# Mutating a nanobody against a phage homing endonuclease

The target was a homing endonuclease from unclassified Caudoviricetes.

Target sequence: MEIWKDIKGYENKYQVSNKGNIRNIKTGKQLKIQFYKSGYCYIDLYCDGINKHYLIHRLVAQAFIPNPNNFPCINHKDGKRSNNNVDNLEWCTQQYNVNYGNCRELQARKTRKQVYGISIQTGDKTRIFNSLKDAAEWCKTRGYPKASQGGITYALYSKNHTIYGYYWYFV

Starting nanobody, numbered sequentially along the chain: QVQLVESGGGLVQAGGSLRLSCAASGFTFIIPYMAWYRQAPGKEREWVAAIHVRPGETKYADSVKGRFTISRDNAKNTVYLQMNSLKPEDTAVYYCYVISRDEYWGQGTQVTVSA

In silico complex, binder last:
Amino acid sequence: MEIWKDIKGYENKYQVSNKGNIRNIKTGKQLKIQFYKSGYCYIDLYCDGINKHYLIHRLVAQAFIPNPNNFPCINHKDGKRSNNNVDNLEWCTQQYNVNYGNCRELQARKTRKQVYGISIQTGDKTRIFNSLKDAAEWCKTRGYPKASQGGITYALYSKNHTIYGYYWYFV
Amino acid sequence: QVQLVESGGGLVQAGGSLRLSCAASGFTFIIPYMAWYRQAPGKEREWVAAIHVRPGETKYADSVKGRFTISRDNAKNTVYLQMNSLKPEDTAVYYCYVISRDEYWGQGTQVTVSA
Repeated sequence: MEIWKDIKGYENKYQVSNKGNIRNIKTGKQLKIQFYKSGYCYIDLYCDGINKHYLIHRLVAQAFIPNPNNFPCINHKDGKRSNNNVDNLEWCTQQYNVNYGNCRELQARKTRKQVYGISIQTGDKTRIFNSLKDAAEWCKTRGYPKASQGGITYALYSKNHTIYGYYWYFV
Repeated sequence: QVQLVESGGGLVQAGGSLRLSCAASGFTFIIPYMAWYRQAPGKEREWVAAIHVRPGETKYADSVKGRFTISRDNAKNTVYLQMNSLKPEDTAVYYCYVISRDEYWGQGTQVTVSA
């Protein structure tokens, strides 16, 4: 359910919702939100002849999330800066926020390189290998002493997905 | 990595001027949004001025309009705040703020305006 709160300094004129929307109280009309290439959303609010610039994630967090430790930054938990639902936001330190983004990118890179096999003969799954090299070294112990990363790469991108007795897939 | 380095703070008498600088390093592209915030003791951090990557897209809080000027040098990835006609109520720690992939805050520089 969408919940609306007055924006500090704009009481009785503009509200922010727990979904990251902005509305004019008198008209009920939602305002168009703009965004930067990075996904951070902003809006300009007009009051008494004066136009002020606001970042949506900060408006939502300030309205809906207590900040007793006075943290300076707001993390987007799913990594999407345009998702300003309150459930996606948390107050944090700058170090945490930067590290969070870095960890998500490093994990995505590791996942794209992780592989597993399904036995052609039995249908059994292997463990998850953290790299193509690990998978190839394992295949050497399974009766394929000349197994290589190149062979597994070939299988991963081939129509049949097979080499060394297994179907190979990215995780 | 990314660093924001503020300078130019200090002690000044009312009516005086200061120029704050914030050099941003570690960015691989032009920064779309740079701003100044300030925080007086016991108060919440408040927005002061912002500048977008495009020329002429500056905005100011009412309390500083006509007295402060924000500008940027894109070649140096540096934002400036020229503060004129300073008042004791302008006394605060001034923070550089940048939006790129993430949001970034500087360490802050103290501005003290004596009566």

All structures and outcomes here were computed, and none was measured.

## Lysine 59 to glutamine, aspartate 102 to methionine

With Gln59 in CDR2 and Met102 in CDR3, the variant ranked level with the starting nanobody. Salt bridges to target Asp44 and Arg81 disappeared. Instead, Gln59 hydrogen-bonded to the backbone of target Asn51 and lay against Lys52 and His53, while Met102 met target Asn97. Binder Asp62 also paired with target Lys52, so gains may have offset losses. The starting nanobody remained the working design, which only a higher-ranking variant could replace.

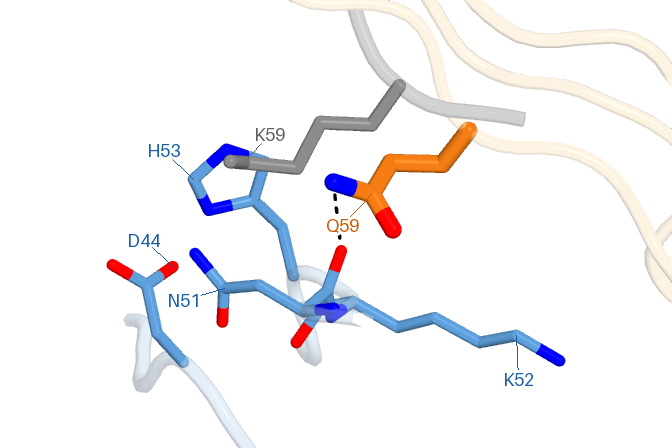
Lysine 59 to glutamine near target Asp44, Asn51, Lys52 and His53, with the old side chain gray, the new one orange and target residues blue. Here and below, any dashes link polar atoms that lie close in one sampled model; some don't hold up in repeat predictions, and the text doesn't count them.

## Glutamate 103 to tryptophan, tyrosine 104 to asparagine

These neighboring CDR3 mutations ranked far lower, and the complex could not be modelled reliably. Glu103 had formed a salt bridge with target Arg58 and hydrogen bonds with His57 and the Ile74 backbone, while Tyr104 had rested on target Gln94 and Val98. A bulky, neutral tryptophan probably could not replace the carboxylate, though either mutation might have contributed.

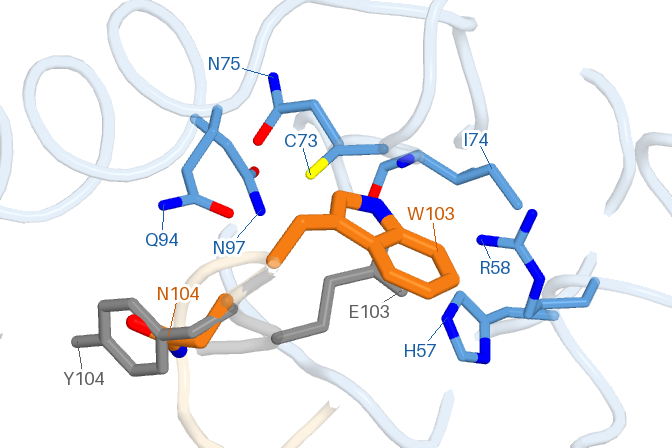
Glutamate 103 to tryptophan and tyrosine 104 to asparagine, overlaid on the earlier pose near target His57, Arg58 and Gln94.

## Aspartate 102 to serine, tyrosine 104 to methionine

Ser102 with Met104 fell far below the working design. Serine exchanged the bridge to target Arg81 for contact with Asn97, and methionine kept target Val98 but lost Gln94. The nanobody shifted, breaking CDR1 contacts with target Tyr36 and His53. Together, the mutations may have unsettled how CDR3 positioned the binder.

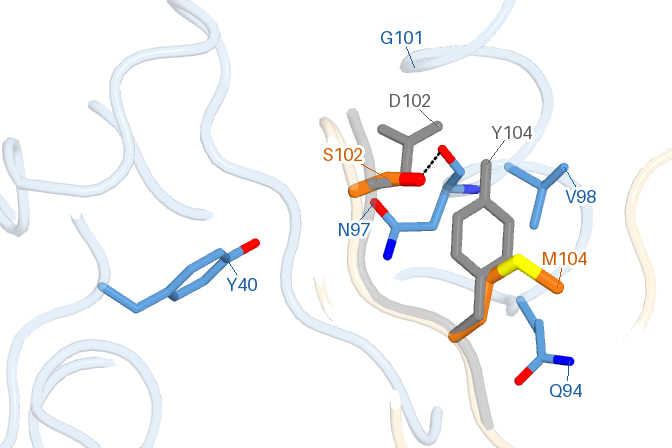
Aspartate 102 to serine and tyrosine 104 to methionine near target Gln94, Asn97 and Val98, with the old binder overlaid on the new pose.

## Histidine 52 to glutamine

Glutamine at this CDR2 position left the ranking essentially unchanged. His52 had hydrogen-bonded to target Tyr36 and His53, whereas Gln52 only grazed them and Tyr42. Those bonds therefore seemed dispensable.

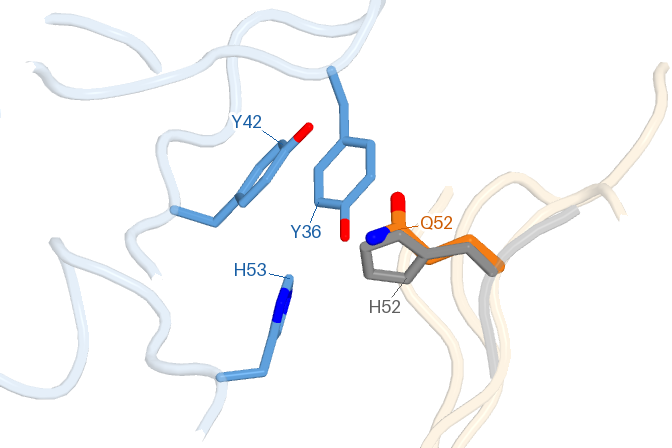
Histidine 52 to glutamine beside target Tyr36, Tyr42 and His53.

## Arginine 101 to lysine, aspartate 102 to leucine

The variant carrying Lys101 and Leu102 ranked about the same as the working design. Arg101 had hydrogen-bonded to target Asn102 and, through its backbone, to Arg81; lysine made only faint contact. Leu102 gave up the Arg81 bridge and packed against target Val98, which binder Tyr104 released. Hydrophobic packing, or less repulsion between positive charges, may have compensated.

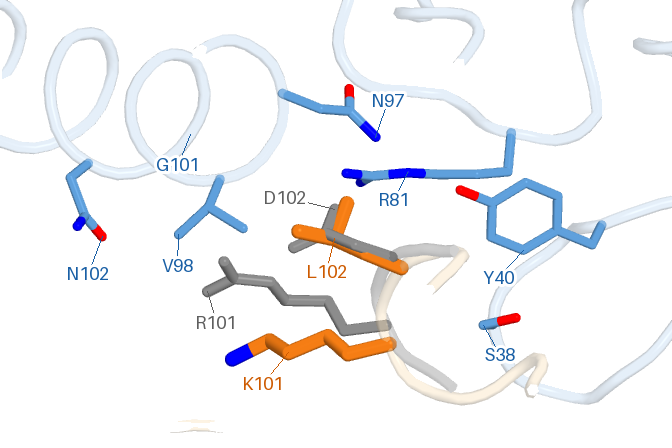
Arginine 101 to lysine and aspartate 102 to leucine near target Arg81, Val98 and Asn102.

## Tyrosine 104 to histidine

On its own, His104 ranked lower. Tyrosine had lain against Gln94 and Val98 on a target helix, but histidine scarcely reached either. Its smaller, more polar ring probably covered this surface less well.

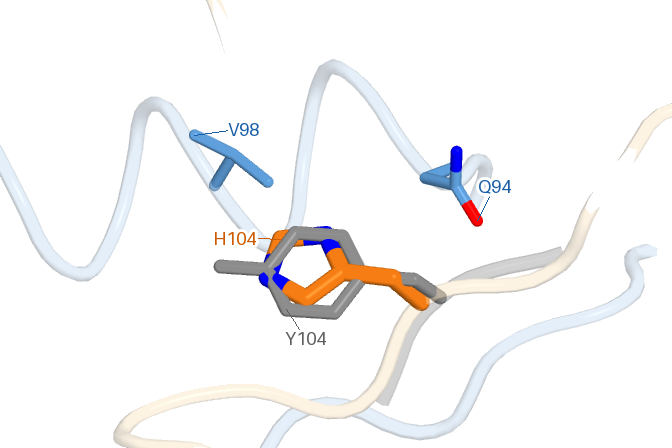
Tyrosine 104 to histidine beside target Gln94 and Val98.

## Serine 100 to glycine, aspartate 102 to tyrosine

Introducing Gly100 and Tyr102 into CDR3 gave a variant that ranked higher and became the working design. Glycine preserved the backbone hydrogen bond to target Ser38. Tyrosine abandoned the Arg81 bridge, spread across target Val98, Gly101 and Asn102, and hydrogen-bonded to Asn102 in place of binder Arg101. A broad ring with a polar tip plausibly suited this helix, although neither mutation was tested alone.

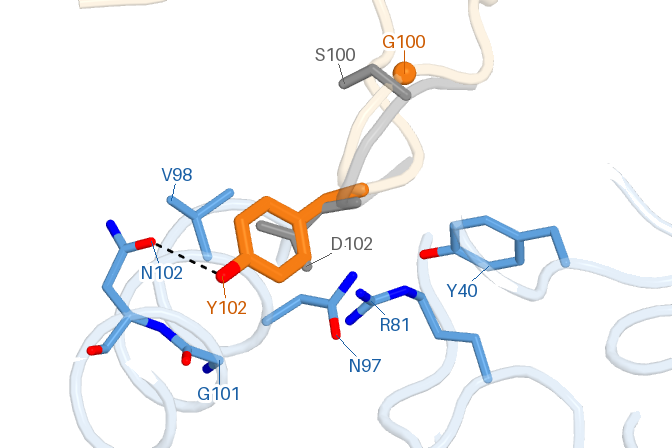
Aspartate 102 to tyrosine and serine 100 to glycine near target Arg81, Val98, Gly101 and Asn102.

## Tyrosine 97 to glycine, glycine 100 to arginine

The ranking dropped sharply with Gly97 and Arg100 in CDR3. Removing the tyrosine ring ended its packing against target Leu55, and arginine merely brushed target Ser38, Tyr40 and Arg81, without the backbone bond to Ser38. The binder moved, and CDR1 lost target Tyr36 and His53. Lost packing, added bulk or both could have been responsible.

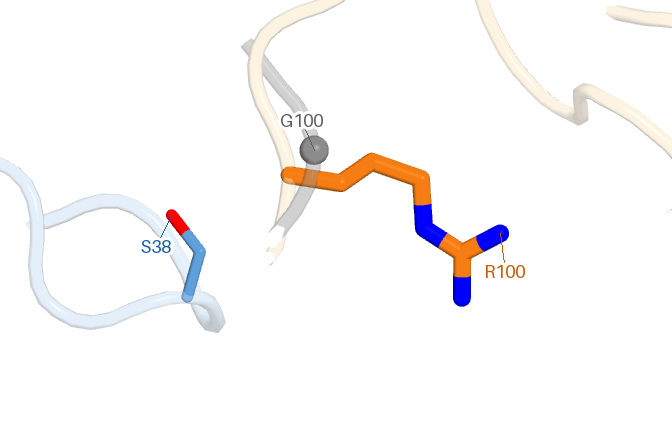
Glycine 100 to arginine beside target Ser38.

## Histidine 52 to threonine, glutamate 103 to serine

Thr52 combined with Ser103 ranked far lower and yielded no trustworthy binding arrangement. Binder His52 had packed against target Tyr36 and Tyr42, but had already proved replaceable by glutamine. The likelier cause was serine, which is uncharged and probably too short to reach target His57 and Arg58.

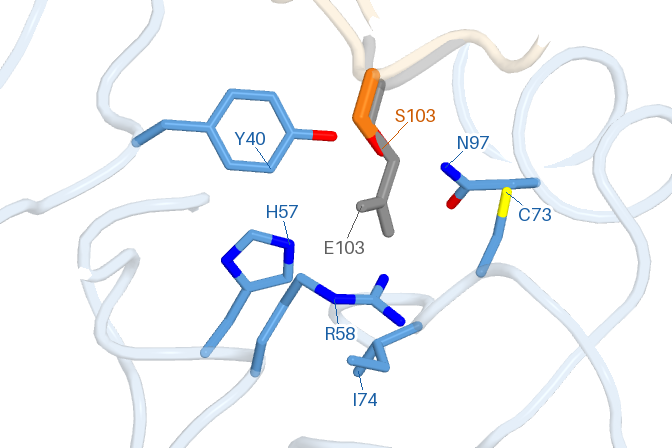
Glutamate 103 to serine, overlaid on the earlier pose near target His57, Arg58 and Ile74.

## Histidine 52 to lysine, tyrosine 102 to arginine

Placing Lys52 in CDR2 and Arg102 in CDR3 sent the variant much lower, with its position on the target uncertain. Both mutations removed rings that had packed and hydrogen-bonded, one around target Tyr36 and His53, the other around target Asn102. Extra positive charge may also have suited this lysine- and arginine-rich target poorly.

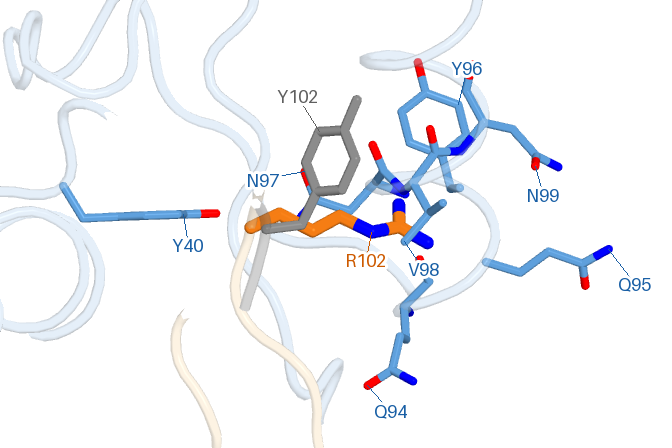
Tyrosine 102 to arginine, overlaid on the earlier pose near target Tyr40, Asn97 and Val98.

## Glutamate 103 to tyrosine

Tyr103 alone ranked far lower, and no dependable pose emerged. This variant isolated the importance of the glutamate, which had fitted against target His57 and Cys73 while pairing with Arg58. The site appeared to need a slender, negatively charged side chain.

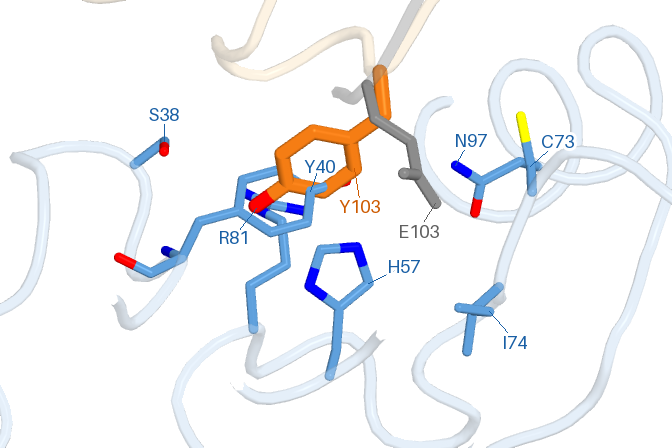
Glutamate 103 to tyrosine, overlaid on the earlier pose near target His57, Cys73 and Ile74.

## Tyrosine 97 to histidine

Histidine at position 97 ranked below the working design. It hardly touched target Leu55, against which tyrosine had packed, and binder Pro32 and His52 also lost their packing on target Tyr36. As the earlier glycine variant had suggested, a large ring on this leucine may steady the wider interface.

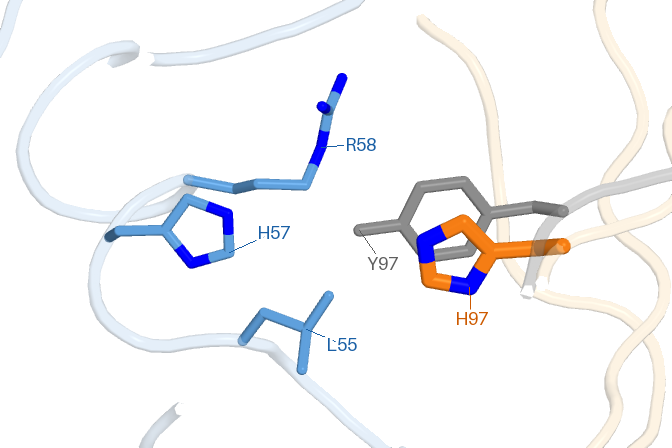
Tyrosine 97 to histidine near target Leu55, His57 and Arg58.

## Proline 32 to phenylalanine

With Phe32 in CDR1, the variant ranked higher and took over as the working design. Proline had contacted only target Tyr36, whereas phenylalanine reached Lys37 as well. The larger ring probably buried more nonpolar surface, since both the tyrosine ring and the lysine's carbon chain offer it.

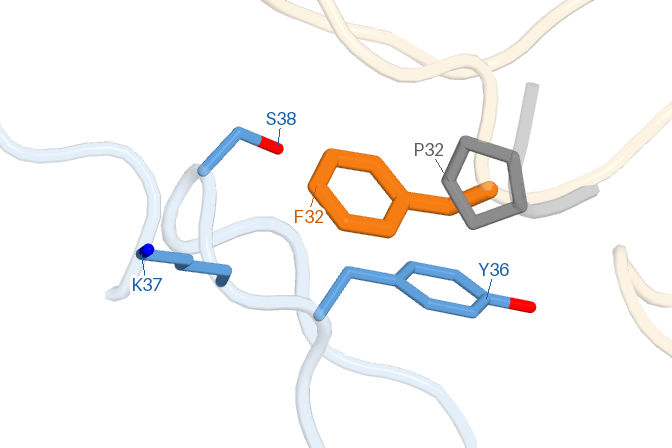
Proline 32 to phenylalanine beside target Tyr36, Lys37 and Ser38.

## Tyrosine 33 to glutamine, glutamate 103 to tyrosine

Pairing Gln33 in CDR1 with Tyr103 ranked far lower and left the pose unresolved. Tyr33 had packed against target Tyr36 and His53. Because Tyr103 alone had already produced this result, little could be learned about glutamine.

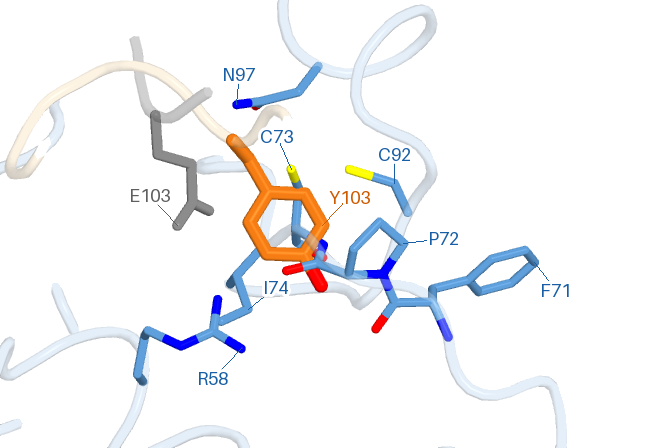
Glutamate 103 to tyrosine, overlaid on the earlier pose near target Arg58, Cys73 and Ile74.

## Tyrosine 102 to glutamate, tyrosine 104 to histidine

A much lower rank followed the introduction of Glu102 and His104. Glutamate bridged to target Arg81 and touched Asn97 but lost the tyrosine's helix contacts, while histidine again only skimmed target Gln94 and Val98. The binder shifted, and Phe32 left target Tyr36. One salt bridge apparently could not make up for two lost tyrosines.

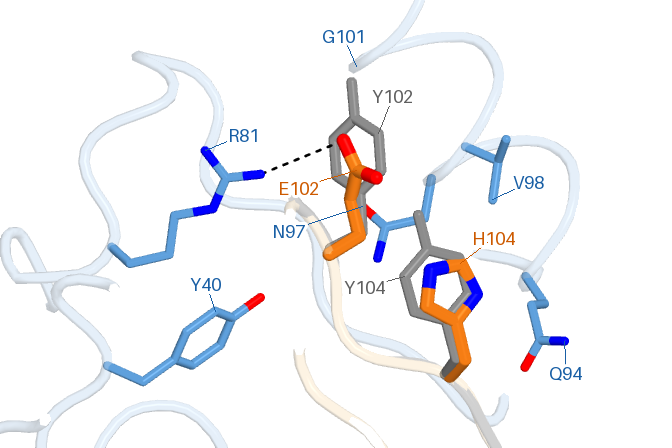
Tyrosine 102 to glutamate and tyrosine 104 to histidine near target Arg81, Gln94 and Val98, with the old binder overlaid on the new pose.

## Phenylalanine 32 to proline, tyrosine 102 to aspartate

Restoring the original Pro32 and Asp102 ranked far lower. The bridge to target Arg81 returned, but these positions lost their packing on target Lys37, Val98, Gly101 and Asn102. Gly100 was still present, which suggested that tyrosine had supplied most of their earlier joint gain.

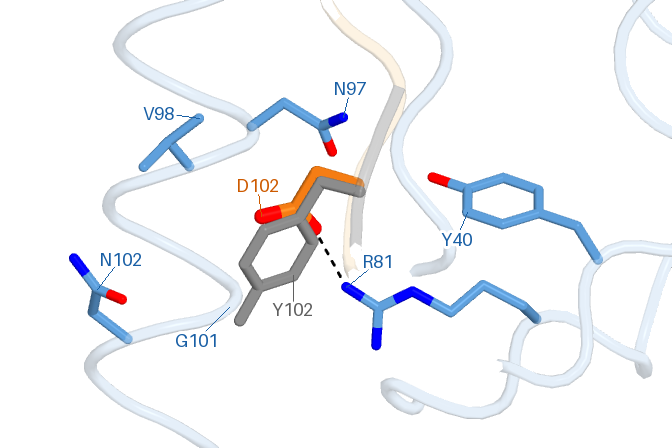
Tyrosine 102 to aspartate near target Arg81, Val98, Gly101 and Asn102.

## Phenylalanine 29 to serine, tyrosine 33 to methionine

The CDR1 variant with Ser29 and Met33 ranked higher, and both mutations entered the working design. Neither residue at position 29 touched the target consistently. Methionine kept target Tyr36 but lost His53, and framework Trp105 gained packing against target Arg58. These contacts did not clearly explain the improvement or assign it to either mutation.

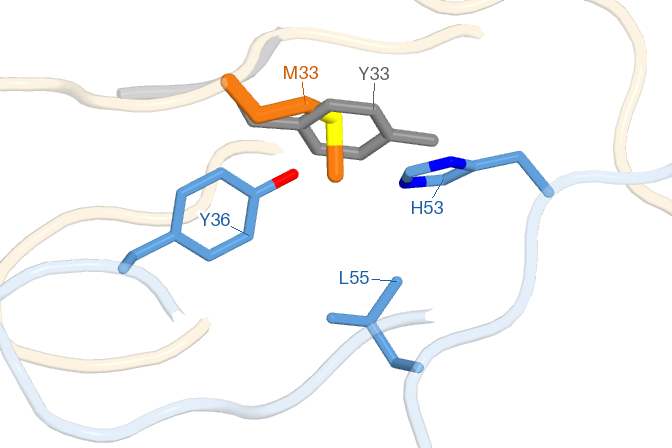
Tyrosine 33 to methionine near target Tyr36, His53 and Leu55.

## Glutamate 103 to aspartate, tyrosine 104 to phenylalanine

Asp103 with Phe104 ranked far below the working design. Phenylalanine packed against target Gln94 and Val98, much as tyrosine originally had. Aspartate kept the backbone bond to target Tyr40, but lost His57, Arg58, Cys73 and Ile74 and hydrogen-bonded to Asn97 instead. The pose also shifted. Shortening the acid by one carbon was the likelier cause, implying that reach mattered as well as charge.

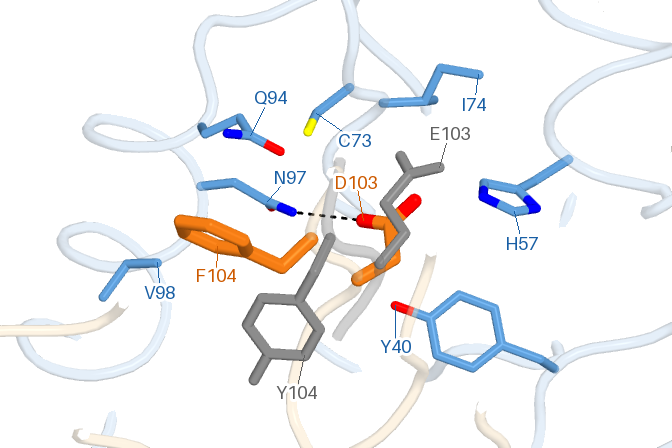
Glutamate 103 to aspartate and tyrosine 104 to phenylalanine near target His57, Ile74, Gln94 and Asn97.

## The resulting design

The best design carried Ser29, Phe32, Met33, Gly100 and Tyr102. It ranked far higher than the starting nanobody, and its interface was predicted with confidence.

Final sequence: QVQLVESGGGLVQAGGSLRLSCAASGFTSIIFMMAWYRQAPGKEREWVAAIHVRPGETKYADSVKGRFTISRDNAKNTVYLQMNSLKPEDTAVYYCYVIGRYEYWGQGTQVTVSA

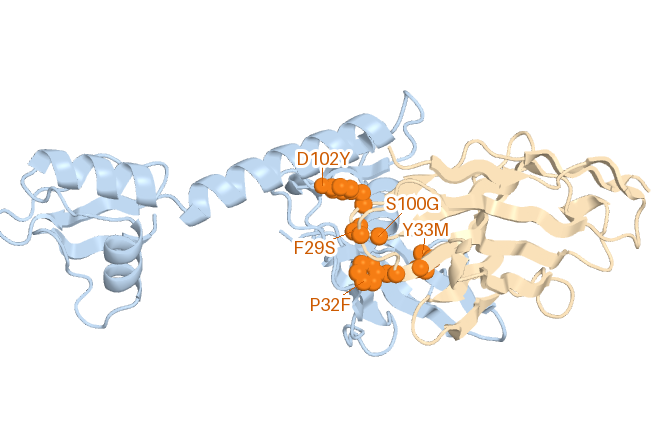
The final complex, with the target pale blue, the binder pale orange and side chains that differ from the start as orange spheres.

## What the predictions favor for this target

Above all, the predictions favor glutamate at binder position 103, long enough to engage target His57, Arg58 and the Ile74 backbone. Every variant that replaced it ranked far lower.

Around that anchor, they favor large aromatic side chains: binder Tyr102 across target Val98, Gly101 and Asn102, Tyr104 against Gln94, Tyr97 against Leu55, and Phe32 against Tyr36 and Lys37. Small residues at binder position 100 preserved the backbone bond to target Ser38, and methionine served at position 33. Binder positions 52, 59 and 101 tolerated some polar substitutions without gain. Framework Glu44, Trp47 and Trp105 also contacted the target but were never varied.

The predictions argue against any of the tested replacements for Glu103, against histidine at binder positions 97 and 104, and against trading Tyr102 for a charged residue, even one that forms a salt bridge with target Arg81.